# Mutating a minibinder against elongation factor P

The target is elongation factor P from Candidatus Riesia pediculicola.

Target sequence: MNKIKFGTKIIYHGEPYTCLKSEFIKPGKGKPFIRLLIKSLVSEKTLEKTFKSIESIDVTDDISEIKLTYIYNNTQFWFFMKEEGYDQFHIAKDNLGDKIDWMTNHLKCDVIFWKDRLISVKLPNFVFLKVIKVVNQKQSSDSSFGGKGWKQVMLQTGAIIKVPYFIKVGDIIKINTKKRSYESREKINT

Starting binder: SEEERREIAEFIATLNPKQRKFLFKFAKHMYQMQHEGKITAEEFWEALARLFQDPTFREFIKRFIR

Modelled complex:
């Protein structure tokens, strides 16, 4: 019936979601309803939706989440393996979008299968990437040299991001994959 | 080619059973993708050639497949 709880998988508008929170609400006036906080397993966007208690909610058990290791790519596909048994899987570039900017070989990822097809990859919240070159620098004016200058650098994945001026080629930096931004410096030129 | 085949055979001879299992699964997956039309025959052979042309991929197998 309406037993949707944390971790329940549902299909909403043709897209798989996981339930983060479920509340049954019986107001003093009016009909009872269910409020769900759900997160897309594809886009990772979170929404809050309200359902009348009589509405049919499409619950599914065709969704699985497993850990895989990224091994390599060609121009169209990114390839992963299970650490046990070494079964291999692929996902098309279009289904990864900008996530490729943060993926280095051997990255361990949680991946989402729907009906035995790999549909999504969940990156770790933070990754560590090496700076391979400086692309450009913000030029400061004569009277206002900010000690907070920024520059753009290219990472080992080819991604270009803004970093503090003190970051140098060879540094390993911590990247927030959700914000797509520099978090901190972890290693100096190794 | 004959040289490429010999080099692959020599590399395979250095592998333990788990590493050989990884390569079998790798080759099987690539072959299936070619059969389904998702990659070209050239792309299939390029993936296999990685075993003797890419020391980084060989190092990955030796270090991470244990």
């Amino acid at each position: 019936m309406n037993k949707i709880k944390f971790g329940t998988k549902i299909i909403y508008h043709g897209e798989p979601y996981t339930c983060l929170k479920s509340e049954f609400i019986k107001p003093g006036k009016g009909k009872p309803f269910i409020r769900l906080l759900i997160k897309s397993l594809v886009s990772e966007k979170t929404l809050e939706k309200t359902f009348k208690s009589i509405e049919s909610i499409d619950v599914t058990d065709d969704i699985s989440e497993i850990k895989l290791t990224y091994i390599y790519n060609n121009t169209q596909f990114w390839f992963f393996m299970k650490e046990e048994g070494y079964d291999q899987f692929h996902i098309a570039k279009d289904n990864l979008g900008d996530k490729i900017d943060w993926m280095t070989n051997h990255l361990k990822c949680d991946v989402i299968f729907w009906k035995d097809r790999l549909i999504s990859v969940k990156l770790p919240n933070f990754v560590f990437l090496k700076v391979i070159k400086v692309v450009n620098q913000k030029q400061s004016s004569d009277s206002s040299f900010g000690g907070k200058g920024w520059k753009q650098v290219m990472l080992q994945t080819g991604a270009i991001i803004k970093v503090p001026y003190f970051i140098k080629v060879g540094d390993i930096i911590k990247i927030n994959t959700k914000k797509r931004s520099y978090e901190s410096r972890e290693k100096i030129n190794t | 080619s004959e040289e490429e085949r010999r080099e692959i055979a020599e590399f395979i001879a250095t592998l333990n059973p788990k590493q050989r299992k990884f390569l079998f699964k790798f080759a099987k997956h690539m072959y299936q993708m070619q059969h389904e039309g998702k990659i070209t025959a050239e792309e299939f052979w390029e993936a296999l050639a990685r075993l003797f042309q890419d020391p980084t991929f060989r190092e990955f197998i030796k270090r991470f497949i244990r």

Every structure and binding outcome here is a prediction, with no measured affinity behind it.

## Round 1

We mutate the binder from H to K at position 29, in helix 2. H29 touches the target's F79, Q88, F89 and H90, hydrogen bonding to H90 and the Q88 backbone. Does predicted binding go up, go down or stay flat?

Down, sharply. Lysine keeps a bond to H90 but loses F79 and the backbone bond. A flat ring probably suits this aromatic patch better than a flexible, charged chain.

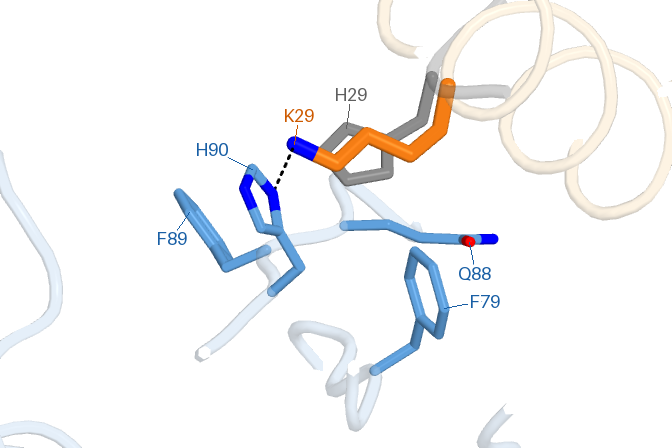
H29K beside target F79, Q88, F89 and H90, with the old side chain gray, the new one orange and target residues blue. Here and below, any dashes link polar atoms that lie close in one sampled model; the text goes by what most predictions agree on, which may be fewer bonds.

## Round 2

Next come F to V at position 22 and K to L at position 38. F22, in helix 2, rests against target I71, M81 and Y86; K38, in a loop, touches target F77 and hydrogen bonds to H90. Would you expect tighter or looser binding than the best design so far?

Looser, the prediction says. V22 no longer reaches I71, and L38, unable to form that hydrogen bond, only grazes the target. Either mutation could be responsible.

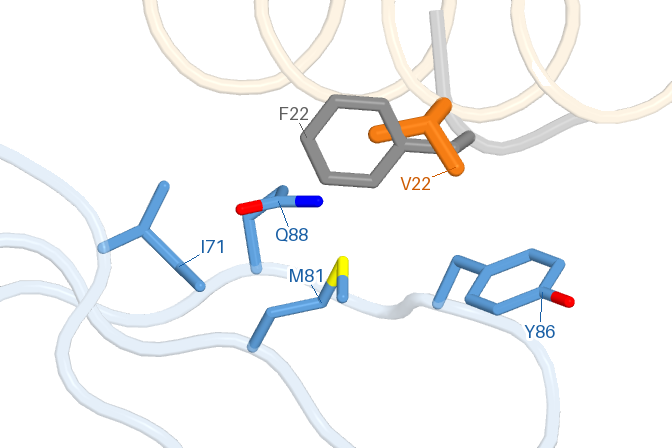
F22V with target I71, M81, Y86 and Q88.

## Round 3

Now we change F to Y at positions 22 and 60. Both phenylalanines contact target I71 and M81; F22 also meets Y86, and F60, in helix 4, meets H106. Is this variant predicted to hold on more tightly?

Seemingly not; its grip loosens greatly. Both tyrosines lose I71, and Y60 loses M81 too. This greasy patch may accommodate hydroxyl groups poorly.

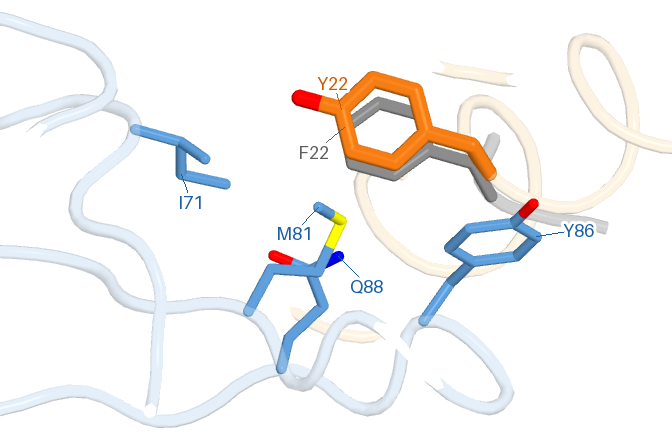
F22Y with target I71, M81, Y86 and Q88.

## Round 4

We pair F to V at position 22 with M to L at position 30. F22 covers target I71, M81 and Y86, while M30, in helix 2, spans Y72 and F79. Up, down or flat for predicted binding?

Down. V22 gives up I71, and L30 keeps only F79. The binder's F26 trades Y72 for I71, so the packing rearranges, but we cannot apportion the blame.

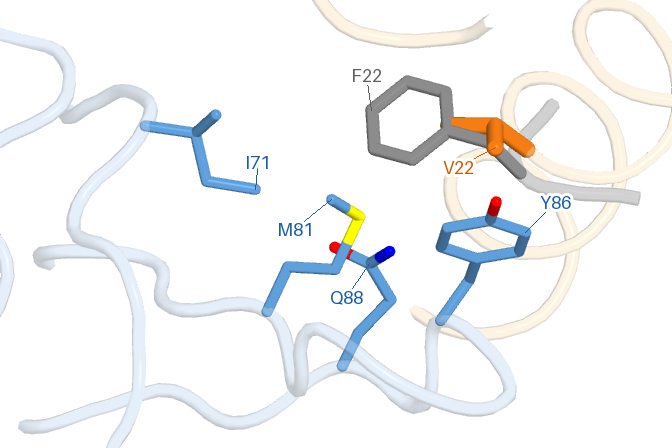
F22V with target I71, M81, Y86 and Q88.

## Round 5

Take F to I at position 22 alone, replacing the ring that meets target I71, M81 and Y86. Could you tell me whether modelled binding tightens or loosens?

It loosens considerably. I22 loses I71, though its backbone gains a hydrogen bond to target Q88. The contacts shift much as they do with valine and do not explain so large a drop.

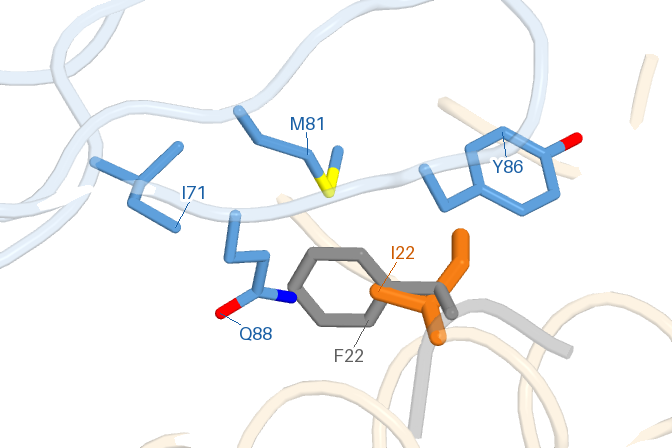
F22I with target I71, M81, Y86 and Q88.

## Round 6

Consider M to S at position 30, where methionine lies against target Y72 and F79. Does the computed grip strengthen?

Apparently not; it is far weaker, and no reliable bound structure emerges. A short, polar serine probably cannot supply the nonpolar surface that F79 favors.

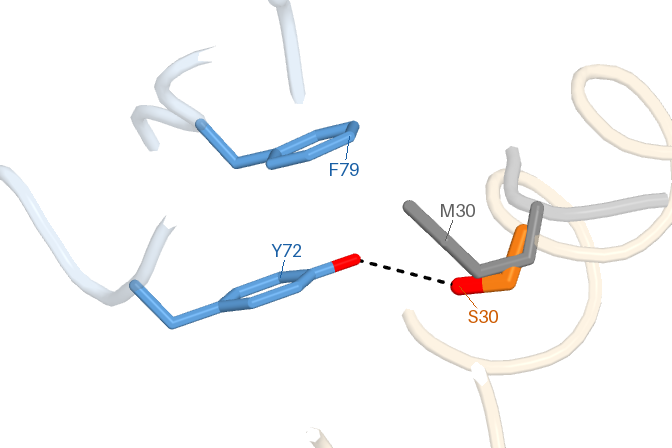
M30S with target Y72 and F79.

## Round 7

We try H to Y at position 29. Histidine sits among target F79, Q88, F89 and H90, bonding to H90 and the Q88 backbone. Which way does predicted binding move, if at all?

Up. Y29 keeps all these neighbors and hydrogen bonds to both the side chain and backbone of H90. The binder's K25 gains a bond to the target's G85 backbone, while K38 loses its bond to H90. A larger ring with a polar tip seems to suit this aromatic, partly polar site. We carry Y29 forward.

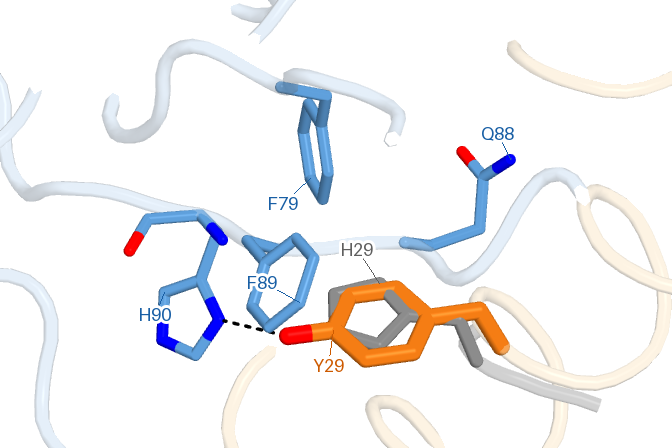
H29Y with target F79, Q88, F89 and H90.

## Round 8

Next is A to T at position 47, in helix 3, where alanine touches target Y72. Would you expect this to bind more tightly or more loosely than the best design so far?

Much more loosely, as modelled. T47 still meets Y72, but the binder's K18, K21 and F22 lose contacts with target Y86, G85 and I71, respectively. Threonine is bulkier and less suited to helices, and may nudge the binder out of place.

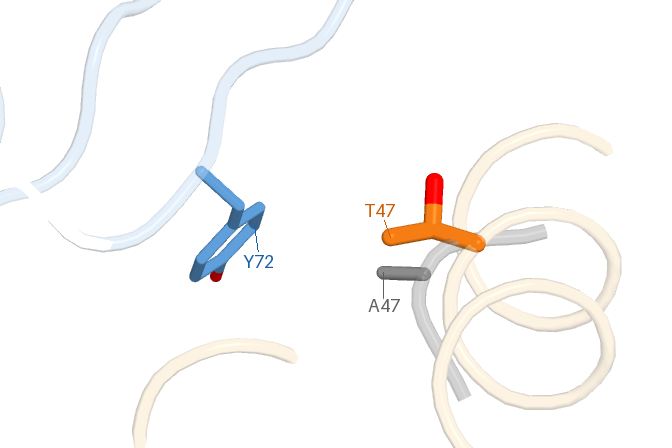
A47T with target Y72.

## Round 9

We combine K to I at position 18 with M to L at position 33, both in helix 2. K18 leans on target Y86; M33 reaches F77, F79 and H90. Is a firmer hold predicted?

Seemingly not; the hold is much weaker, and the binder cannot be placed with confidence. Branched side chains may lack the reach of the flexible originals, though neither mutation is isolated.

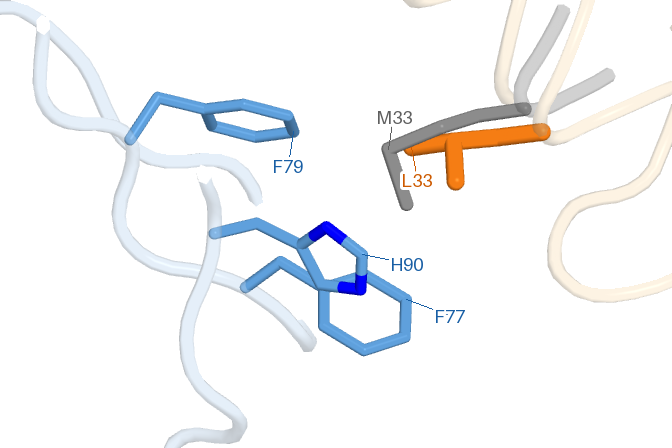
M33L with target F77, F79 and H90.

## Round 10

Here is M to L at position 30 by itself, replacing the methionine against target Y72 and F79. Is computed binding up, down or flat?

Down. L30 retains only F79, while the binder's K38 slips off target F77 and its F60 off T69. Leucine is hydrophobic too, so methionine's advantage may lie in its unbranched shape.

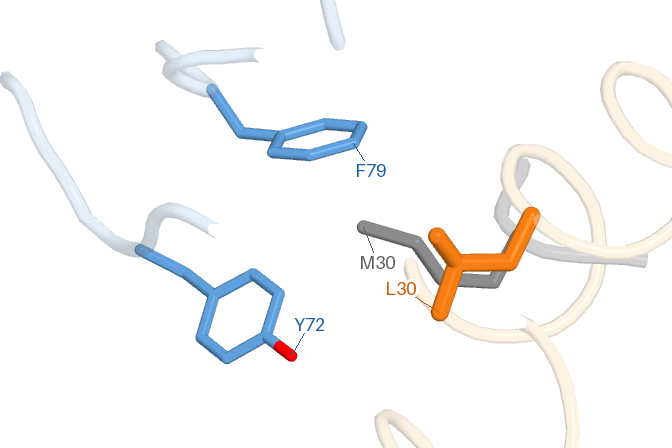
M30L with target Y72 and F79.

## Round 11

We make F to V at position 22 and F to R at position 64. F22 contacts target I71, M81 and Y86; F64, in helix 4, only brushes H106. What would you say, tighter or looser?

Tighter, by prediction. R64 forms a salt bridge with target E83, despite the like charge of target K108 nearby. V22 keeps M81 and Y86, and target Y72 gains the binder's L51 while losing M30 and R50. Since V22 appeared in two weaker designs, the salt bridge is a plausible cause, but R64 is never tried alone. Both mutations carry forward.

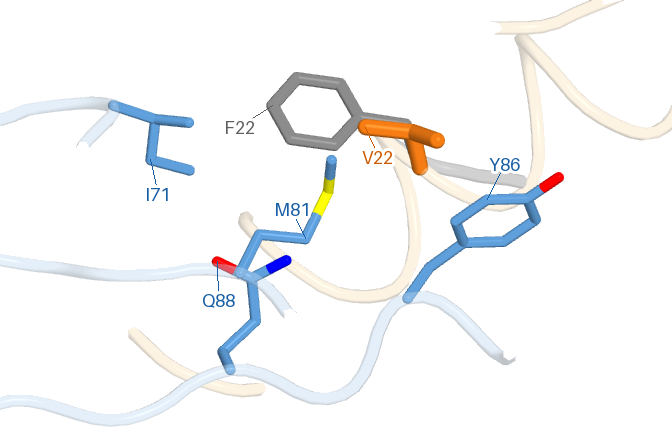
F22V with target I71, M81, Y86 and Q88.

## Round 12

Now come I to M at position 39 and A to T at position 47. I39, in a loop, touches target F77, and A47 touches Y72. Does the modelled binder hold on more tightly?

It appears not; its grip loosens. M39 moves to Y72 and F79, and T47 stays on Y72. The binder settles differently, and its K25 loses both the salt bridge to target D87 and the bond to G85. Those losses may outweigh the new packing.

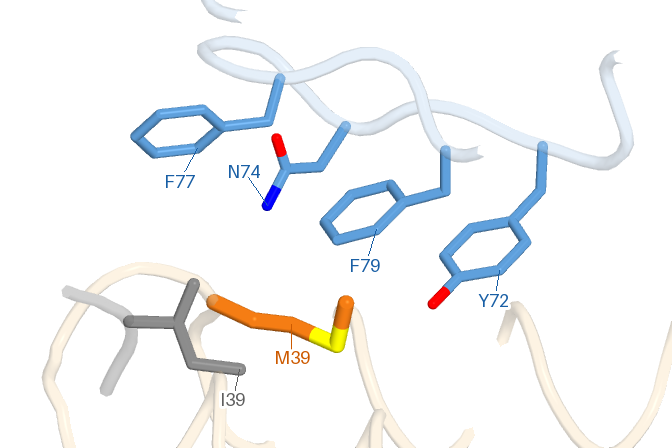
I39M with target Y72, N74, F77 and F79.

## Round 13

We change Y to F at position 29 and E to L at position 46. Y29 lies among target F79, Q88, F89 and H90, hydrogen bonding to the last; E46, in helix 3, hardly meets Y72. Does predicted binding rise, fall or stay level?

It falls steeply, leaving no dependable bound structure. Phenylalanine lacks the hydroxyl for bonding to H90, a likely cost, although L46 may contribute.

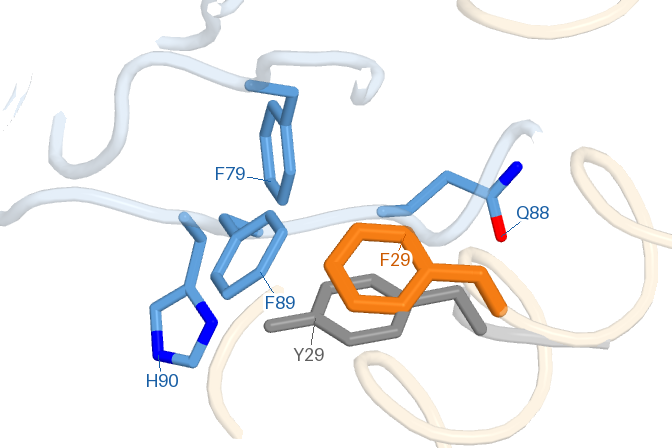
Y29F with target F79, Q88, F89 and H90.

## Round 14

Take M to L at position 30 with T to S at position 56. M30 now touches only target F79; T56, in helix 4, skims N105 and H106. Would you predict tighter or looser binding than the best design so far?

Far looser, the calculation says. L30 reaches Y72 as well as F79, and S56 hydrogen bonds to H106. However, the binder's K21 loses target Y86, V22 loses M81, and K25 loses its D87 salt bridge. Local gains may come at the expense of the wider fit.

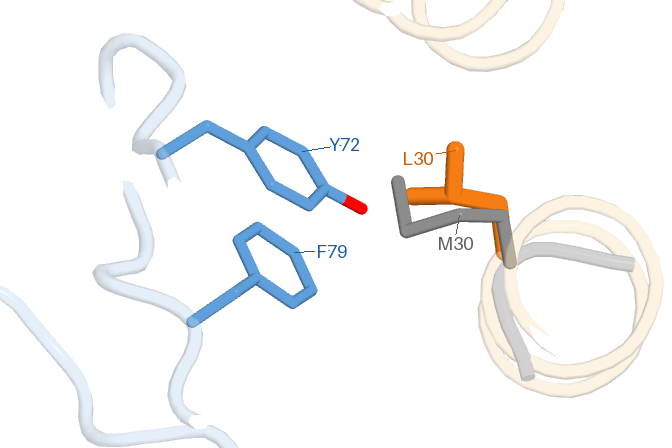
M30L with target Y72 and F79.

## Round 15

We try F to N at position 26 and M to W at position 33, both in helix 2. F26 contacts target I71, Y72 and Q88; M33 contacts F77, F79 and H90. Is the grip expected to tighten?

Seemingly not; it weakens greatly, and no trustworthy complex emerges. Asparagine removes a central hydrophobic ring, and tryptophan may crowd its site. Either could be the cause.

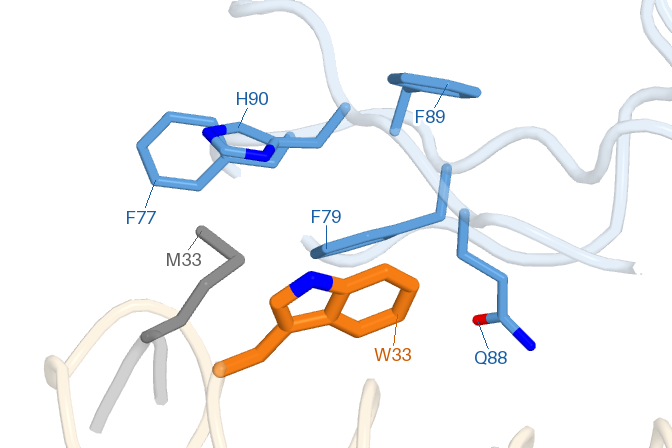
M33W with target F77, F79, Q88, F89 and H90.

## What the target wants

The best design overall comes from round 11 and carries Y29, V22 and R64. It has a confidently modelled interface and is predicted to bind far better than the start.

Final binder: SEEERREIAEFIATLNPKQRKVLFKFAKYMYQMQHEGKITAEEFWEALARLFQDPTFREFIKRRIR

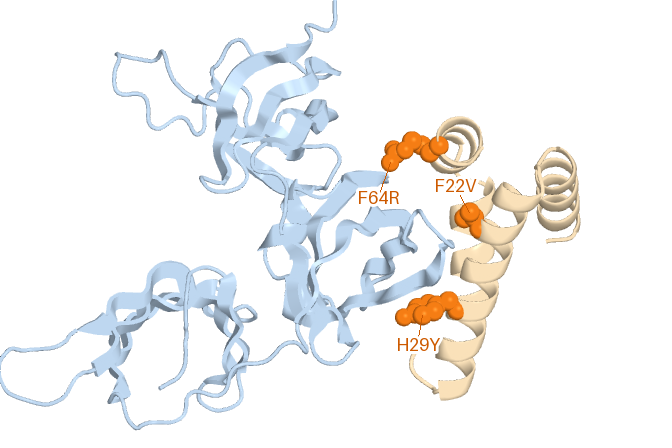
The final complex, with the target pale blue, the binder pale orange and side chains that differ from the start as orange spheres.

The predictions favor binder helix 2 lying across the target's aromatic-rich strands. Position 29 does best with tyrosine, a ring that can also hydrogen bond to target H90, and position 30 with methionine against F79. Less directly, they favor keeping the binder's hydrophobic F26, M33 and F60, a small A47 beside target Y72, and K25 paired with target D87. Arginine at binder position 64, facing target E83, looks useful, and valine at 22 is favored only in its company.

The predictions argue against lysine at binder position 29, serine or leucine at 30, isoleucine at 22 and threonine at 47. Paired mutations also cast doubt on tyrosine at 22 or 60, phenylalanine at 29, asparagine at 26, and leucine or tryptophan at 33.